# Side-chain replacements in a minibinder against an Archaeoglobus SCP2 protein

Target, an SCP2 sterol-binding domain-containing protein from Archaeoglobus: MQVEYSRDELGFATILGKILEEKLRDGKKEEIARRINGSVTVECRDLKMSATITFKGDRVVVENGSGGKYLISADLQTLNGLTFGKIGLLGTVKLVIKGRLKIKGMTFAMKFRKLLG

Starting minibinder, 65 residues: DKEKVVKILKILLSWFRFYKFNGDDGGFSKSDIRFIKRFAKDLPDYLKRNYSPEEIKEIFKLAEQ

Folding the sequences together gives this model.
Amino acid sequence: MQVEYSRDELGFATILGKILEEKLRDGKKEEIARRINGSVTVECRDLKMSATITFKGDRVVVENGSGGKYLISADLQTLNGLTFGKIGLLGTVKLVIKGRLKIKGMTFAMKFRKLLG
Amino acid sequence: DKEKVVKILKILLSWFRFYKFNGDDGGFSKSDIRFIKRFAKDLPDYLKRNYSPEEIKEIFKLAEQ
């Protein structure tokens, strides 16, 4: 699956794009990504950076900025845990309850989590 | 944009700290570690192309705050 993002300019979309490109080398994760519809803004609160990931079925587009239909917002420590850590469904719910993670579009977020973890 | 580069370097440094405190049992797959190491090799080349040695020192100092 093709992941489209700026490769010439270093930005938050570049970071997320490279992460997704690596994760989607796994055929099971690629299949999950093909069934996801919509766009999600990932916001890193403490660094004040955001990027929006748009799932197009056959490709994924990552762009700096906001405006996605859905939202995942947290500080960098929490985003790292979600991206690289072994945080399962219960751990994710605990982060939301503690206020460390804000989610708009819970059904979408649960599918997206499987893509990262 | 120097401010943006500082933020990206903060992200990279946070990955190394996250790995240091969590170890292999803490969550990083071999694929994730390989990705982080590859990204850590690419960033110095980007900095040298776009910034002077003095600017690079300042960028690292700001990113470690």

The site is mostly helical, with hydrophobic target residues (L10, F12, I15, I19, L47, M49, L76, F84) alongside polar N80 and charged K18, E22 and K23. The binder meets it with helices 1 and 2 and the loop between them.

All structures and outcomes here come from computation, with no measured affinities behind them. Each mutant is made from, and compared with, the incumbent, meaning the best design so far.

## 1. S to T at position 14

Replacing S with T in binder helix 1 gives a poorer predicted binder. S14 lies against target L76 and hydrogen-bonds to N80, whereas the mutant cannot be placed reliably on the target. Threonine keeps the hydroxyl, so the likely problem is a lack of room for its extra methyl group. S14 stays.

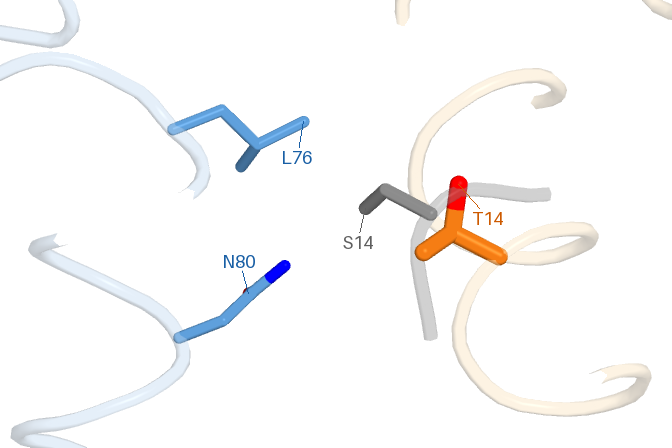
S to T at position 14, with the old side chain gray, the new one orange and target L76 and N80 blue. Each close-up shows one of several predicted models, with close polar atoms joined by dashes; some don't hold up in repeat predictions, and the text doesn't count them.

## 2. S to D at position 31

This helix 2 replacement leaves the score about level and is not kept. S31 hydrogen-bonds to target E22, while D31 puts a negative charge beside that glutamate. The expected repulsion carries no evident cost, perhaps because solvent screens it.

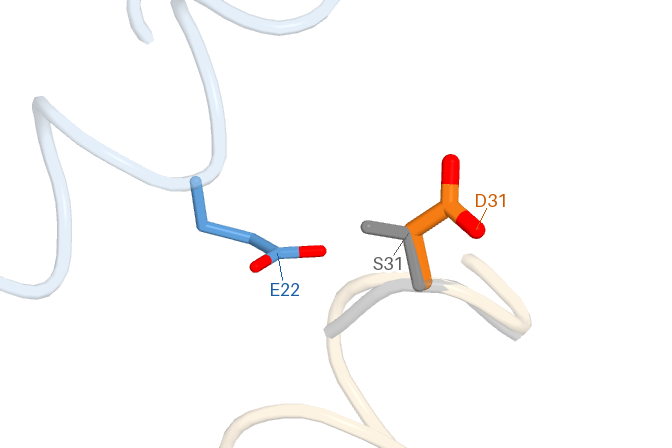
S to D at position 31, beside target E22.

## 3. K to R at position 10

R performs much like K in silico, so the incumbent stands. K10, in helix 1, rests against target L47, and arginine only grazes L47 and L76. The charge is preserved, and the looser packing seems to matter little.

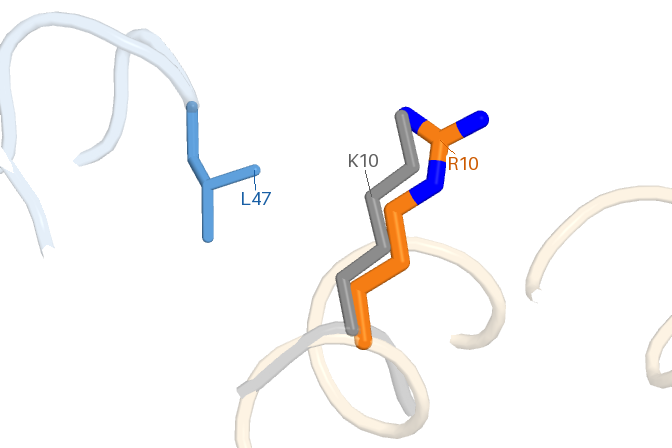
K to R at position 10, with target L47.

## 4. G to E at position 27

The calculation is indifferent to E in place of this loop glycine. G27 only brushes target F84 and K86. E27 forms a backbone hydrogen bond to K86, which binder F18 now also touches, but the added contacts bring no clear gain and G27 remains.

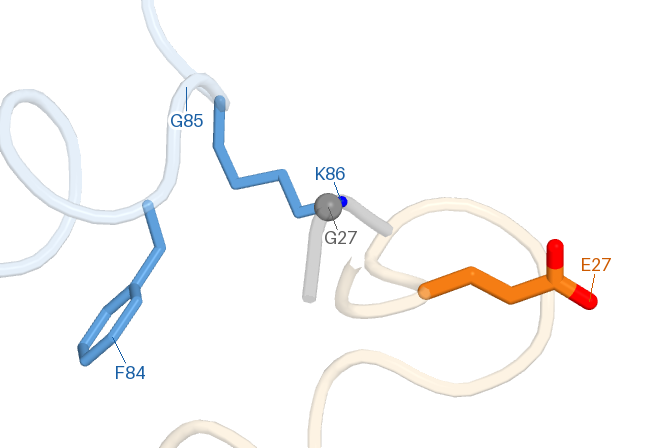
G to E at position 27, near target F84, G85 and K86.

## 5. S to I at position 14

Isoleucine here is strongly disfavored by the calculation and is discarded. Where serine meets target L76 and N80, the mutant yields no dependable binding geometry. Isoleucine is branched like threonine, but larger and without a hydroxyl, so crowding plus a lost hydrogen bond could explain its heavier penalty.

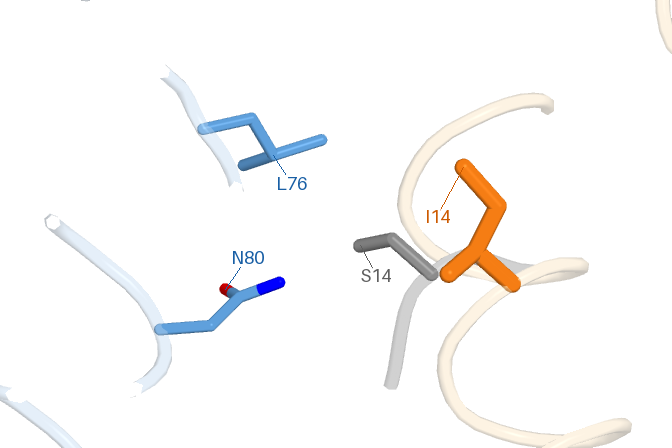
S to I at position 14, with target L76 and N80.

## 6. Y to W at position 46

Exchanging Y for W in helix 2 is computed to be neutral. Either ring lies against target L10, and the larger one finds no new partner. The incumbent keeps Y46.

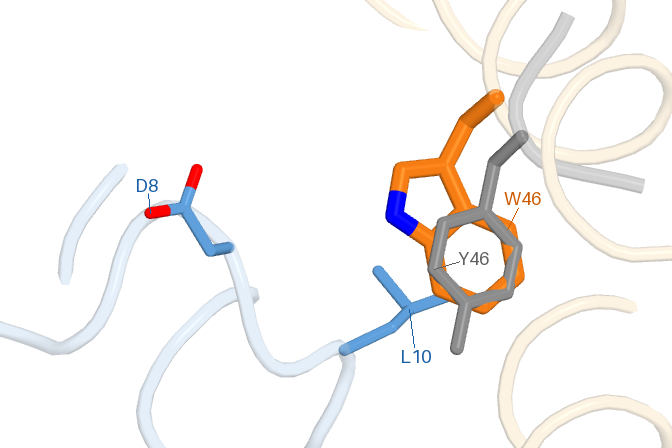
Y to W at position 46, near target D8 and L10.

## 7. S to G at position 31

The glycine mutant is a comparable predicted binder and is not adopted. The serine's hydrogen bond to target E22 gives way to a marginal contact. Together with the aspartate result, this suggests that the bond is dispensable.

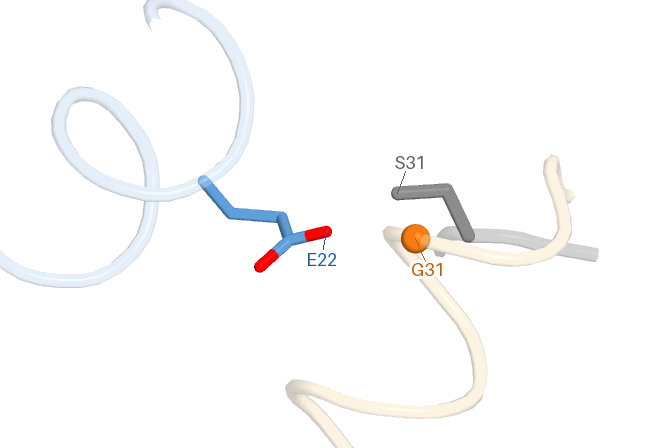
S to G at position 31, beside target E22.

## 8. F to W at position 18

By the score, W roughly ties with F at this helix 1 position. F18 covers target N80, G81, F84 and G85. Tryptophan retains N80 and G81 and trades the others for K86, apparently an even exchange, so F18 stays.

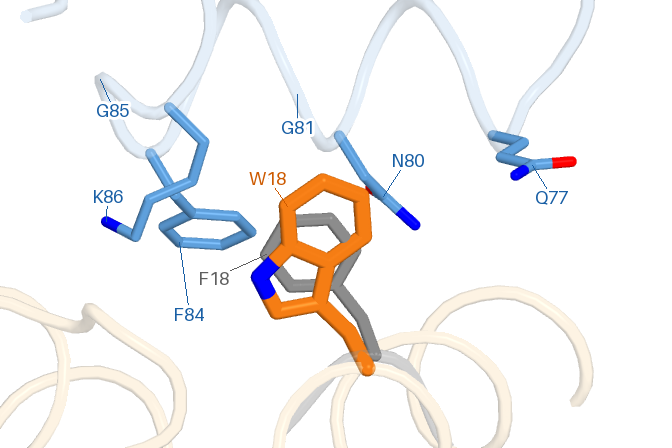
F to W at position 18, with target N80, G81, F84, G85 and K86.

## 9. F to W at position 28

Enlarging this loop residue to W makes no appreciable difference in silico. Both aromatics contact target F84, which phenylalanine seems to cover adequately. The starting design remains the incumbent.

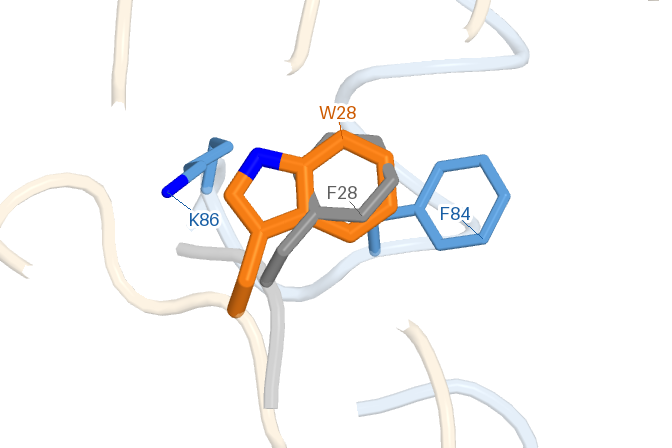
F to W at position 28, near target F84 and K86.

## 10. R to S at position 38

With S in place of R in helix 2, the mutant is a better predicted binder and becomes the incumbent. R38 forms a salt bridge with target E22, while S38 hydrogen-bonds to target K18. Binder R34 and S31 now lie against E22, the latter losing its hydrogen bond. Binder F18 reaches target K86, and binder F35 leaves target K18. Removing a long cation near that lysine may ease repulsion while leaving E22 to R34.

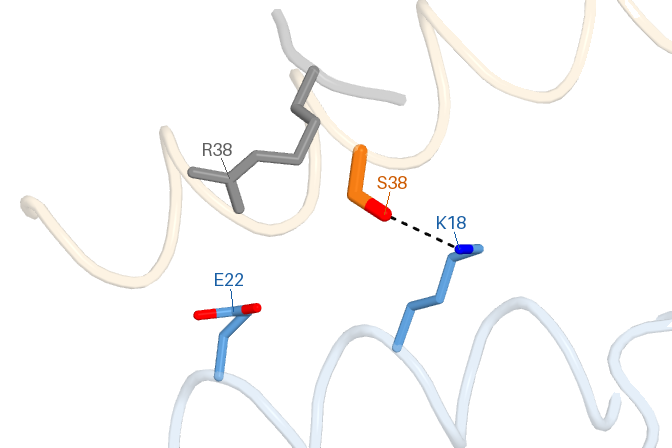
R to S at position 38, with target K18 and E22.

## 11. K to F at position 2

Added to the S38 incumbent, this replacement is neither favored nor disfavored by the calculation and is dropped. Position 2 lies early in helix 1, where neither side chain makes lasting contact with the target.

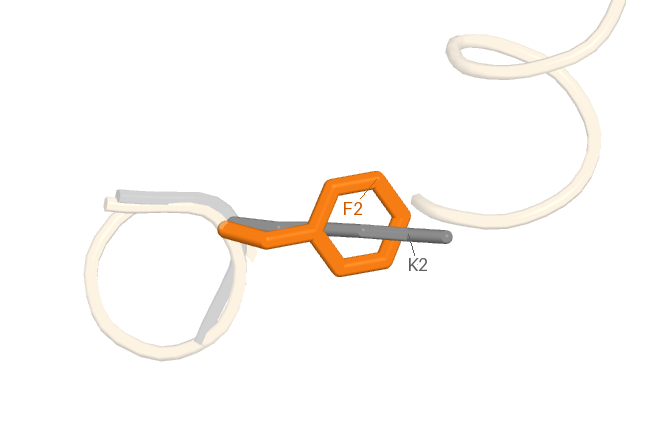
K to F at position 2, with no target residue close enough to draw.

## 12. F to P at position 35

The proline mutant underperforms in silico, so F35 is retained. The phenylalanine spans target I19, E22, T83 and F84. Proline touches K18, I19 and E22 but misses T83 and F84, although binder F28 picks up target K86. Besides its shorter reach, proline lacks a backbone NH and probably strains helix 2.

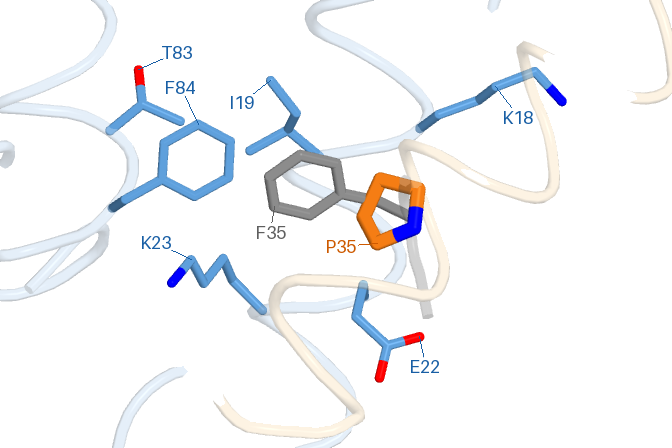
F to P at position 35, among target K18, I19, E22, T83 and F84.

## 13. R to F at position 34

F at this helix 2 position is inferior by the score and is set aside. R34 lies along target E22 and forms a salt bridge with it, despite the nearby positive charge of target R25. F34 makes no persistent contact, and binder F35 slips off target T83 and F84. These losses appear to outweigh any relief from repulsion.

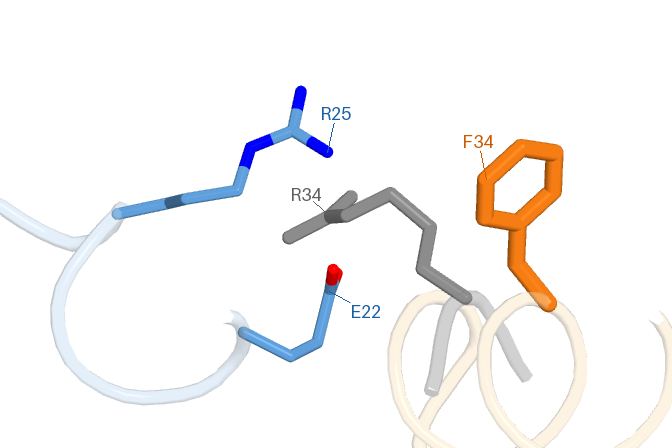
R to F at position 34, near target E22 and R25.

## 14. K to M at position 4

Replacing K with M in helix 1 is computed to be unfavorable, and K4 stays. The lysine only skims target E9, L10, G11 and M49, whereas methionine settles against G11 and M49. That closer packing does not explain the result. Losing a positive charge near E9 may contribute, as may the loss of packing between binder I11 and target I15, and between binder R34 and target E22.

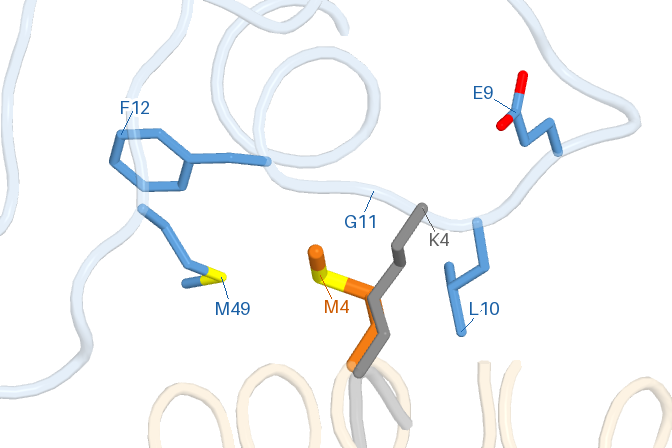
K to M at position 4, with target E9, L10, G11 and M49.

## 15. D to P at position 42

The calculation disfavors P here, leaving the incumbent unchanged. D42 forms a salt bridge with target K18, while proline has no steady partner. Binder I8 also loses touch with target M49. Both the missing charge pair and distortion of helix 2 are plausible causes, and this mutant cannot separate them.

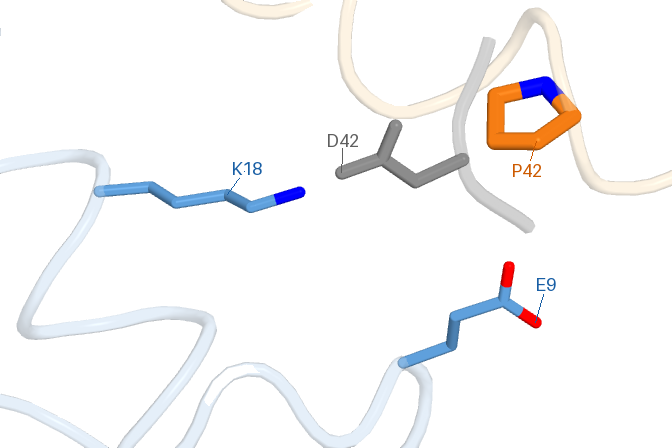
D to P at position 42, near target E9 and K18.

## 16. L to E at position 47

Changing the binder's L47 to E gives a far poorer predicted binder, which is discarded. This helix 2 leucine has no sustained contact with the target, yet the mutant produces no trustworthy model of the complex. The leucine may support the binder's own hydrophobic core, where a charge would be costly.

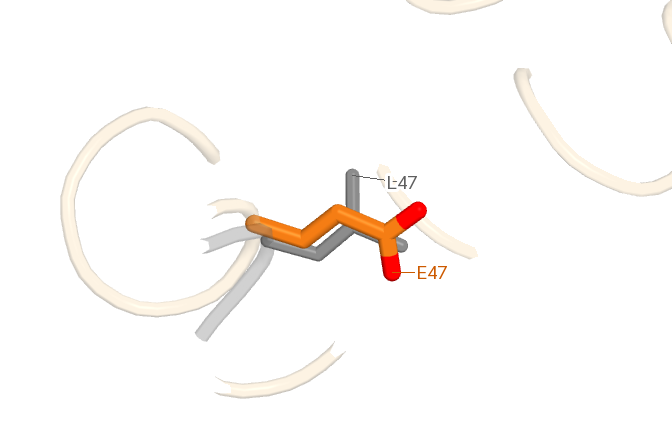
L to E at binder position 47, with no target residue close enough to draw.

## 17. I to L at position 8

The leucine mutant outperforms the incumbent in silico by a wide margin and takes its place. From helix 1, both isomers contact target L10, G11, I15 and M49, so their partners alone do not explain the gain. Leucine branches farther from the backbone and suits helices better, which may improve how this helix seats. Binder K4 gains a hydrogen bond to the backbone of target L10, and binder F35 and D42 close against target K18, while binder W15 loses target I19.

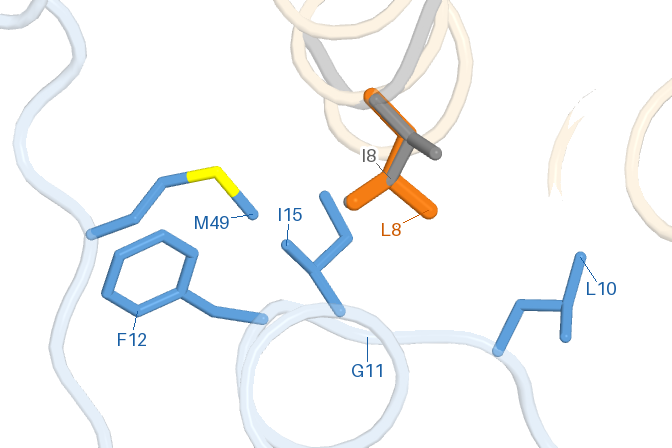
I to L at position 8, among target L10, G11, F12, I15 and M49.

## The final design and what this target wants

The best design overall carries R to S at position 38 and I to L at position 8. It is a far better predicted binder than the start, and its interface is modelled with confidence.

Final sequence: DKEKVVKLLKILLSWFRFYKFNGDDGGFSKSDIRFIKSFAKDLPDYLKRNYSPEEIKEIFKLAEQ

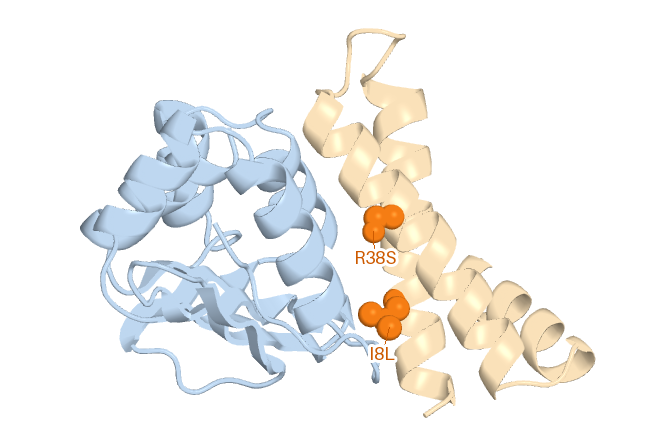
The final complex, with the target pale blue, the binder pale orange and the changed side chains, L8 and S38, as orange spheres.

Along binder helix 1, the predictions favor leucine at position 8, against target L10, G11, I15 and M49, and a small serine at 14, beside target L76 and N80. Binder K7, I11 and W15 also carry the modelled interface, as do D32 and F39 in helix 2, though none was varied.

Along helix 2, the predictions favor phenylalanine at 35, reaching from target I19 to F84, and polar side chains matched to the target's charges. Binder R34 pairs with target E22, while a short, neutral S38 and an acidic D42 engage target K18.

Tryptophan at binder positions 18, 28 or 46 brings no predicted gain, and the replacements tried at 2, 10, 27 and 31 are likewise neutral. The calculations argue against branched side chains at 14, proline at 35 or 42, trading K4 or R34 for the hydrophobic residues tried, and placing an acid at binder position 47, even though it makes no steady contact with the target as leucine.